# Shaping a minibinder against an SRPBCC family protein

The site on this SRPBCC family protein posed a problem of mixed chemistry. A helix rich in leucine, isoleucine, valine and phenylalanine lay beside loops carrying arginines and exposed backbone. A binder had to cover the greasy surface while leaving the polar groups satisfied by water or by partners of its own.

Target sequence: MQVAENFVTSAEPAIVWKVLADVERWHEWTPTVLEIKPLGNSGMVVGARYRVVQPRLRPAVYQVTECVPDRRFTWVQRFPGAAMVADHRITQREASTEVELSFSSSGLLGNIVGKVFSRLITNYVRTEARSLKHRCESGI

Starting minibinder, 89 residues: NDEEDEDEEYEFTFRGVTFNLTKKNYKKLAKQLYAATKNKKYKKILKNIIELFDKYPDISGGLGNIQKKLKRILFSLFFVDEDDEEEEQ

The predicted pose of the binder on its target:
């Protein structure tokens, strides 16, 4: 199961990255996040772990598995029977920046959860994308 | 005969979404939930379900009660509890 939302912005990739990579401040601009705190060393680096609290969801621990400054980061929640992957990609175009936020789930348990709650997941990803665009374009 | 039972599918409807799952899938789901949950009461329920499938690999009746328990535990693993478990979940 996979959901993706894209948008185009005049904000430069470095601006989008600054907002995305500062995950502890996501609660300031997206209603889909109540709190994000590091579970050790802070910073957007591979291996960093974060406790993510979202409305209606139990707290989840995500670990950064890929990080390319100004371009993308990926973090993953894993447990028996499921992997939940959230990907954040920034692509520079000639006159604009393209941004993609995506979420996917795998495994027997992950497929059931992803299909059953696909509407909630889609709404969260869409809201995060719209909120990110607004934040990036409002002059941070 | 085991291959025929392995291919037999049973509807698993959870919050309006229907899956066609084999008995092997139900047992696998129970094992995955067992490993994932930290709730001791749920671990005991899941252990009993796993043992039931081990003892009766040809079981075809009573899956409705097993499904209800699996759905309740699955929901609790990901979502803050809302009191809608008494009806269908």
């Amino acid at each position: 199961m996979q959901v993706a939302e894209n948008f185009v912005t005049s904000a430069e990739p470095a601006i989008v990255w600054k907002v995305l990579a500062d995950v502890e401040r996501w609660h300031e601009w997206t209603p889909t996040v109540l709190e994000i705190k590091p579970l050790g060393n802070s910073g957007m680096v591979v291996g960093a772990r974060y406790r993510v609290v979202q409305p209606r969801l139990r707290p989840a621990v995500y670990q950064v598995t890929e990080c390319v400054p100004d371009r993308r980061f990926t973090w993953v929640q894993r447990f028996p029977g499921a992997a939940m992957v959230a990907d954040h990609r920034i692509t520079q175009r000639e006159a604009s920046t393209e941004v993609e936020l995506s979420f996917s789930s795998s495994g027997l348990l992950g497929n059931i959860v992803g299909k059953v709650f696909s509407r909630l997941i889609t709404n969260y990803v869409r809201t995060e994308a719209r909120s990110l665009k607004h934040r990036c374009e409002s002059g941070i | 005969n085991d291959e025929e039972d392995e291919d037999e599918e049973y509807e698993f409807t959870f919050r309006g979404v229907t899956f066609n799952l084999t008995k092997k899938n139900y047992k696998k789901l129970a094992k995955q939930l067992y490993a994932a949950t930290k709730n001791k009461k749920y671990k005991k329920i899941l252990k009993n379900i796993i043992e039931l499938f081990d003892k009766y690999p040809d079981i075809s009746g009573g899956l409705g009660n097993i499904q209800k328990k699996l759905k309740r535990i699955l929901f609790s693993l990901f979502f803050v509890d809302e009191d809608d478990e008494e009806e269908e979940q």

All structures and binding outcomes here were predicted by computer, and none was measured. Each round tested one replacement in the binder against the baseline, the best design up to that point.

## Round 1: V80K

The loop replacement V80K ranked higher and became the baseline. Binder Val80 had made a backbone-to-backbone hydrogen bond with target Arg56. Lysine kept that bond and also lay against target Leu57, suggesting that its longer side chain reached surface that valine could not.

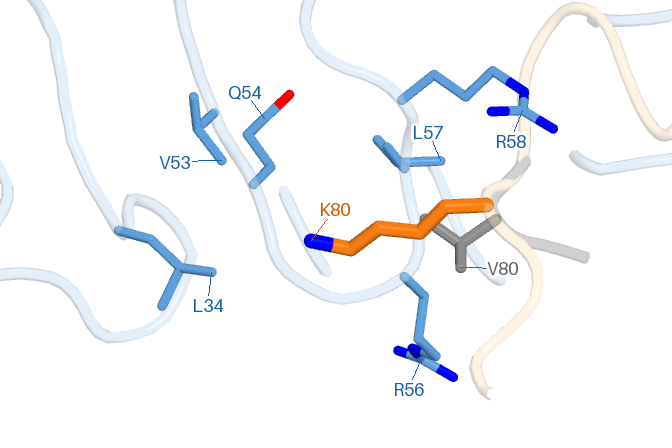
V80K beside target Arg56, Leu57 and Arg58, with the old side chain gray, the new one orange and target residues blue. Here and below, any dashes link polar atoms that lie close in one sampled model; only those that persist from model to model count as bonds in the text.

## Round 2: R15K

R15K, in another loop, left the ranking about the same, so arginine stayed. Both side chains rested on target Val116 and Phe117. These partners are nonpolar, so the hydrocarbon stem common to arginine and lysine probably mattered more than the charged tip.

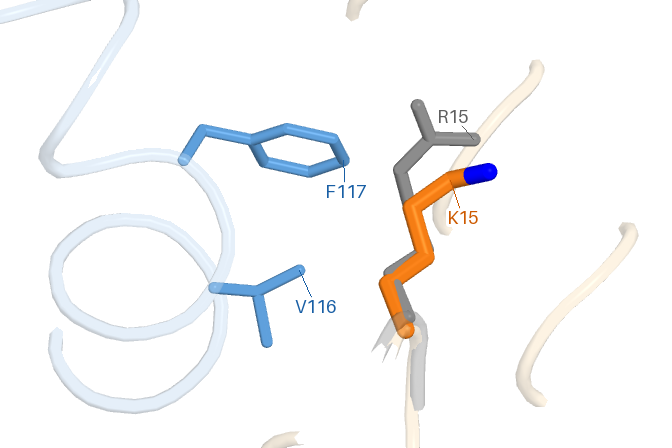
R15K with target Val116 and Phe117.

## Round 3: Q32V

With Q32V in the first helix, the modelled interface deteriorated sharply, and the replacement was dropped. Binder Gln32 had covered target Pro80 and Gly81. Valine touched Gly81 and Leu109 instead, while binder Leu29 lost contact with target Leu109. The short, branched side chain apparently could not span the target loop and disturbed the packing nearby.

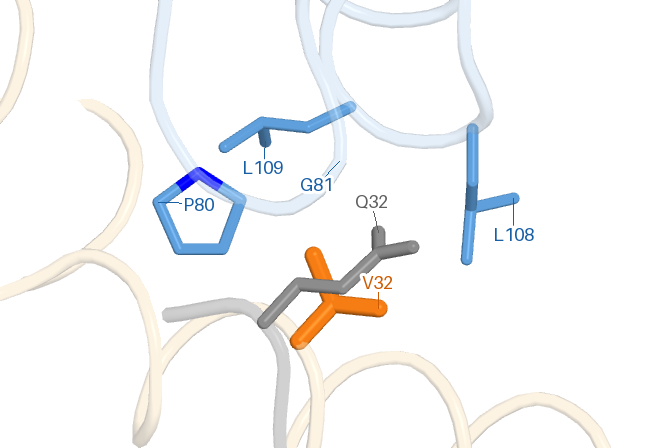
Q32V with target Pro80, Gly81, Leu108 and Leu109.

## Round 4: L74I

L74I, in the third helix, was expected to enhance affinity and joined V80K in the baseline. Leucine had contacted target Leu109 and Val113, whereas isoleucine retained only Leu109. The contacts alone did not explain the gain, although the different branching may have fitted this hydrophobic surface better.

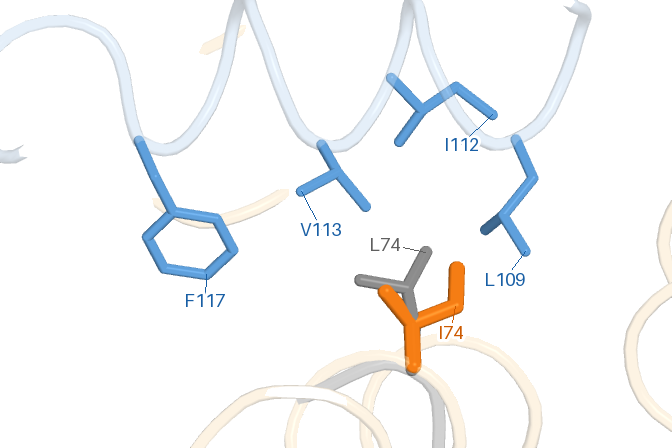
L74I with target Leu109, Ile112, Val113 and Phe117.

## Round 5: S76D

S76D, also in the third helix, was predicted to be harmless but brought no gain and was not kept. Either residue hydrogen-bonded to target Arg58 through its own backbone, which may explain why the side chain mattered little. Aspartate formed no salt bridge, though binder Phe78 picked up a contact with target Leu109.

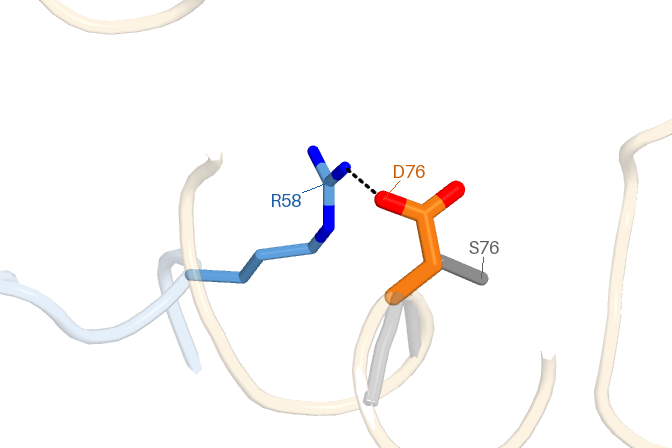
S76D with target Arg58.

## Round 6: F12E

By the model, F12E in the first strand made the design far less likely to bind, and it was discarded. Binder Phe12 had only grazed target Ile112, and glutamate made no lasting contact. Elsewhere, binder Arg15 lost target Val116 and Phe117, and binder Phe19 lost target Lys115, while binder Tyr10 and Phe78 gained target Arg119 and Phe117, respectively. Such scattered changes suggested that the ring had supported the binder's own structure.

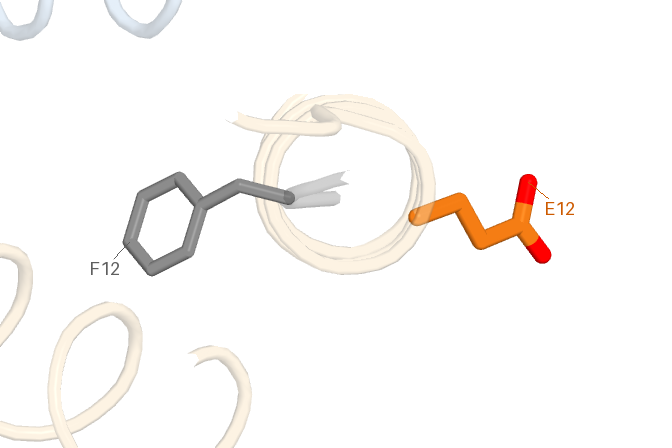
F12E, with the old binder laid onto the new pose and no target residue near enough to draw.

## Round 7: K28E

The charge reversal K28E, in the first helix, ranked level with the baseline and was set aside. Glutamate leaned on target Leu108 as lysine had, consistent with a contact indifferent to charge.

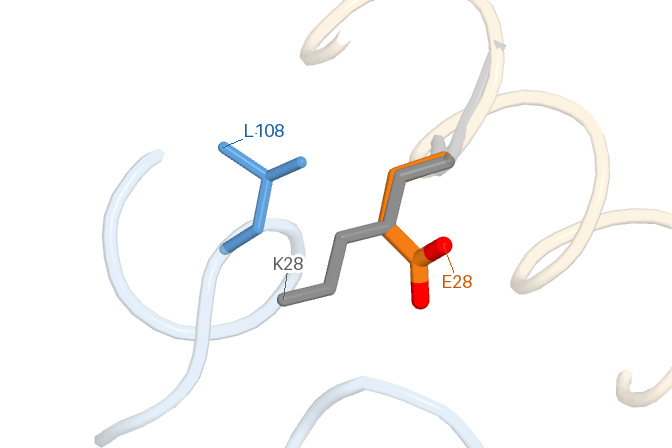
K28E with target Leu108.

## Round 8: K80Q

K80Q was expected to leave affinity much the same, so lysine remained. In this baseline, binder Lys80 lay along target Arg56, Leu57 and Arg58. Glutamine kept the backbone bond to Arg56, touched the other two and hydrogen-bonded to the backbone of Leu57. Binder Leu77 also met target Phe79. A positive charge therefore seemed unnecessary at this position.

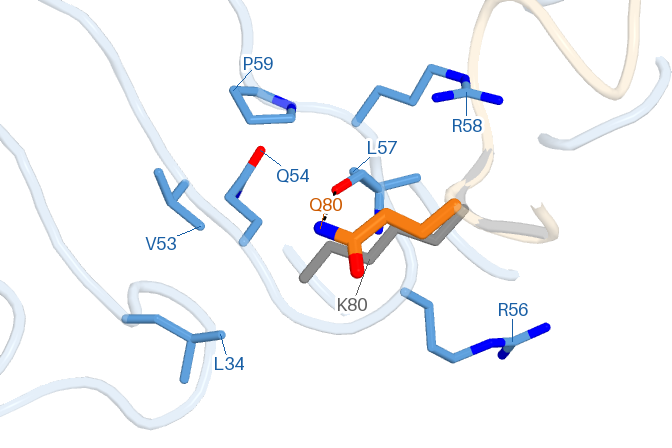
K80Q with target Arg56, Leu57, Arg58 and their neighbors.

## Round 9: F14S

F14S, in the first strand, ranked far lower and was rejected. Serine still touched target Val116, as phenylalanine had, so no lost partner accounted for the fall. A small polar group would, however, bury much less of that nonpolar surface than a ring.

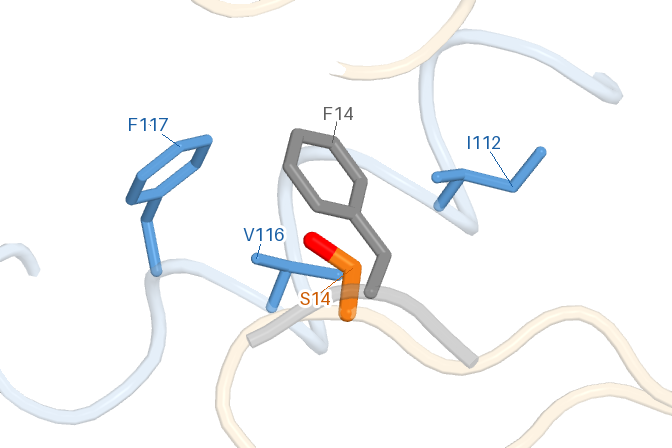
F14S with target Ile112, Val116 and Phe117.

## Round 10: K28I

The modelled interface neither improved nor deteriorated with K28I, and the baseline stood. Isoleucine met target Leu108 just as lysine and glutamate had. Even a fully hydrophobic side chain earned nothing here, perhaps because the contact was partly exposed to water.

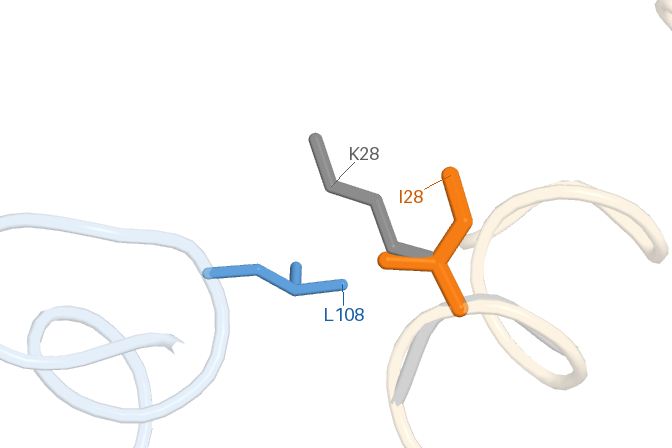
K28I with target Leu108.

## Round 11: I74R

I74R was predicted to be very harmful, and isoleucine was retained. Binder Ile74 had sat against target Leu109, but the arginine variant could not be placed reliably on the target, leaving its contacts unknown. A long, charged side chain was presumably hard to accommodate where leucine and isoleucine had fitted.

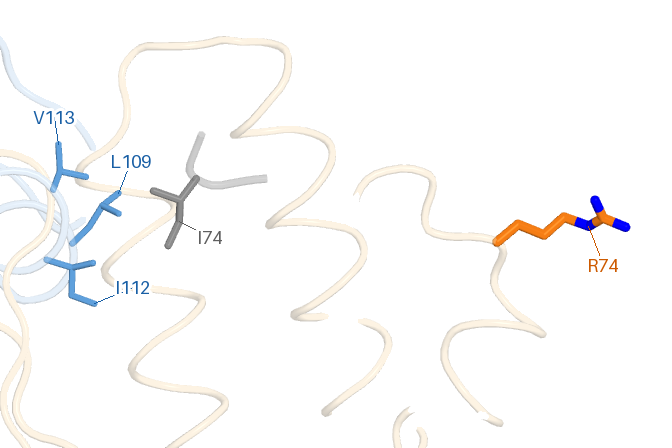
I74R laid onto the earlier design's pose, with target Leu109, Ile112 and Val113.

## Round 12: F78Y

With F78Y in the third helix, the design was about as likely to bind, by the model, and phenylalanine stayed. Tyrosine preserved the backbone-to-backbone bond with target Arg58 and the packing against target Phe79, Met84 and Val113. Binder Leu77 additionally reached target Phe79. The hydroxyl was apparently accommodated without benefit.

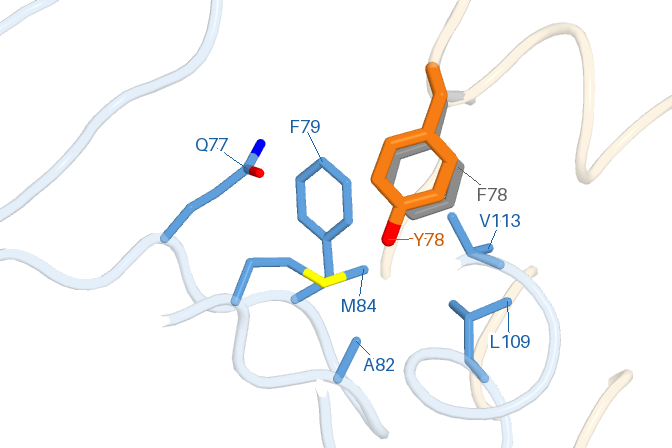
F78Y with target Phe79, Met84, Val113 and nearby residues.

## Round 13: E82L

The loop replacement E82L made no appreciable difference to the ranking and was not adopted. Neither side chain held a steady contact with the target, so the added hydrophobic surface probably had nothing to cover.

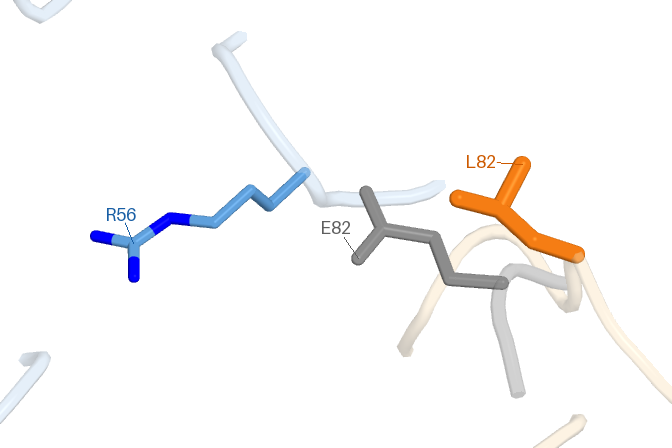
E82L with target Arg56.

## Round 14: F14M

F14M was predicted to be harmless, though it did not displace the baseline. Methionine kept the contact with target Val116 and also reached target Phe117. Set beside the serine result, this suggested that the position needed nonpolar bulk, which did not have to be aromatic.

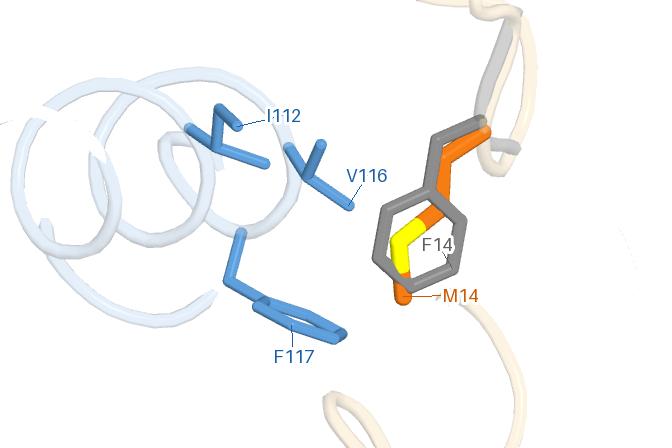
F14M with target Ile112, Val116 and Phe117.

## Round 15: N48D

N48D, in the second helix, ranked alongside the baseline and was left out. Neither asparagine nor aspartate engaged the target steadily. Binder Lys80 lost its contact with target Leu57 at no evident cost, a caution against crediting that contact alone for the gain from V80K.

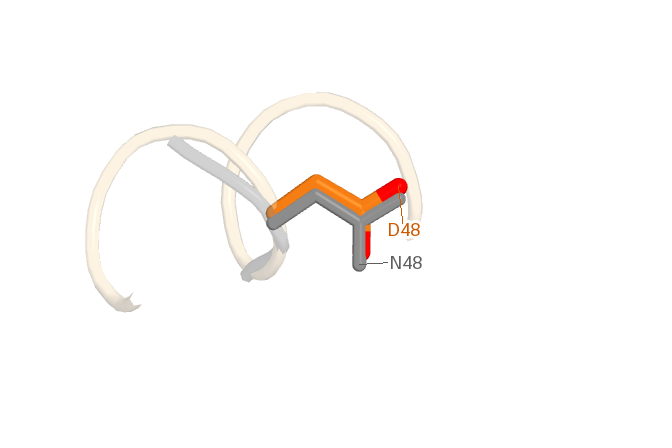
N48D, with no target residue near enough to draw.

## Round 16: K80E

Little change in affinity was expected from K80E, and lysine again remained. Glutamate kept the backbone bond to target Arg56 and formed a salt bridge with target Arg58, but its packing narrowed to Arg58 alone. The ion pair may have offset the lost packing, or counted for little in a wet environment.

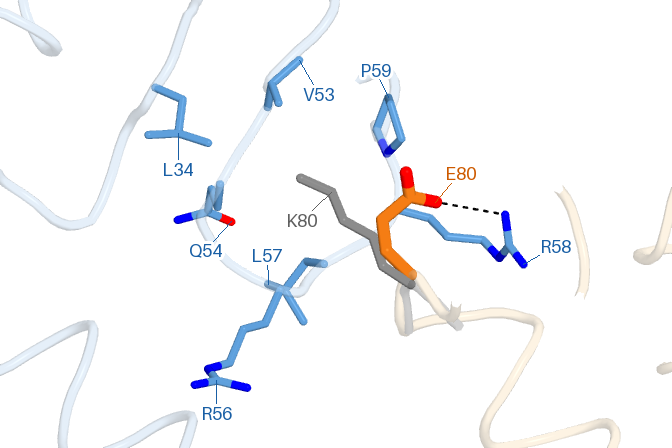
K80E with target Arg56, Leu57, Arg58 and their neighbors.

## Round 17: A36V

The modelled interface held steady with A36V in the first helix, which was not carried forward. Alanine had touched target Pro80, and valine added target Phe79. Binder Phe14 gained target Ile112, while binder Phe78 exchanged target Met84 for Leu109. The extra bulk seemed to redistribute packing without improving it.

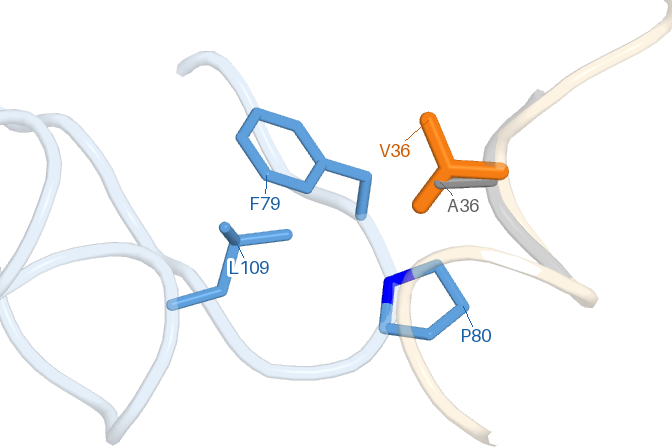
A36V with target Phe79, Pro80 and Leu109.

## Round 18: L29Y

L29Y, in the same helix, was expected to reduce affinity greatly and was discarded. Binder Leu29 had nestled against target Leu109 and Ile112. The tyrosine variant gave no trustworthy arrangement of the complex, so crowding by its larger, polar-tipped ring was only a plausible explanation.

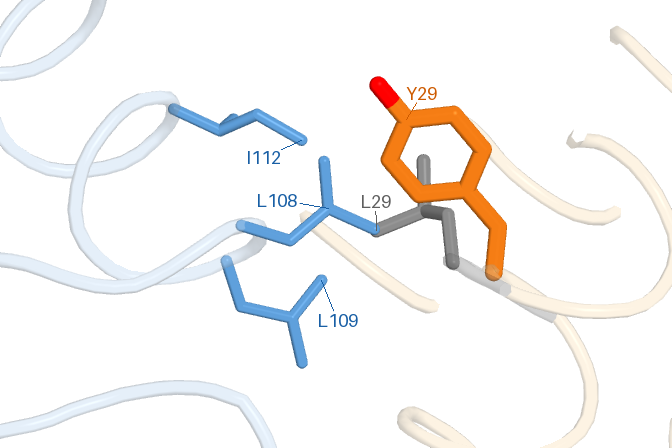
L29Y with target Leu108, Leu109 and Ile112.

## Round 19: E51D

E51D, in the second helix, was predicted to be neutral, and the baseline was unchanged. The replacement shortened the side chain while conserving its charge, and neither form made persistent contact with the target.

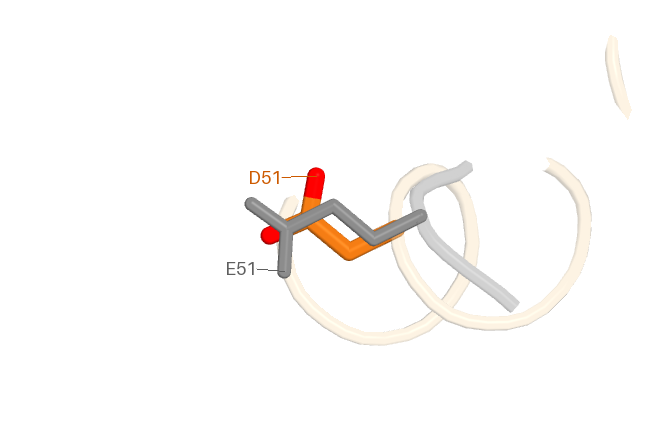
E51D, with no target residue near enough to draw.

## The design with V80K and L74I

The best design carried V80K and L74I. It ranked far higher than the start, and its interface was predicted with confidence.

Final sequence: NDEEDEDEEYEFTFRGVTFNLTKKNYKKLAKQLYAATKNKKYKKILKNIIELFDKYPDISGGLGNIQKKLKRIIFSLFFKDEDDEEEEQ

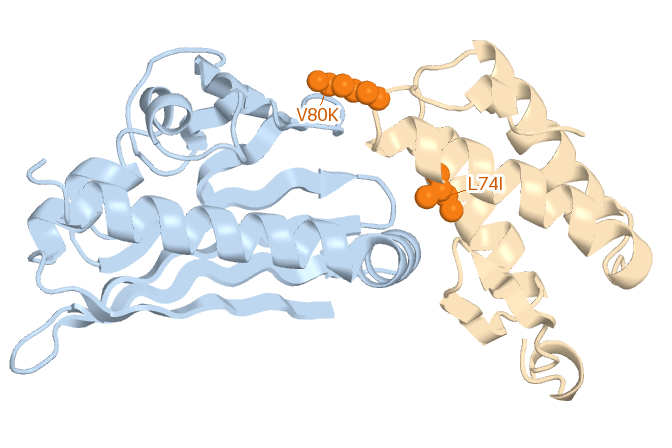
The whole final complex, with the target pale blue, the binder pale orange and the side chains changed by V80K and L74I as orange spheres.

## What the target asked of a binder

The predictions favored closely fitted nonpolar side chains against the target helix. At binder position 74, isoleucine was preferred to leucine against target Leu109. Leucine suited position 29 against target Leu109 and Ile112, and phenylalanine or methionine suited position 14 over target Val116. Binder Val17, Phe19, Leu33, Phe75 and Phe79 also covered this helix but were never varied.

At the target loops, the predictions favored binder Gln32 over target Pro80 and Gly81, and accepted phenylalanine or tyrosine at binder position 78. The binder's backbone at positions 76, 78, 79 and 80 supplied hydrogen bonds to target Arg56 or Arg58. Position 80 did better with a long polar side chain, whether positive, neutral or negative, than with valine.

The replacements tried at binder positions 15, 28, 36, 48, 51, 76 and 82 changed little. The choices to avoid, by the model, were arginine at 74, tyrosine at 29, serine at 14, valine at 32 and glutamate in place of binder Phe12, a residue that appeared important despite scarcely meeting the target.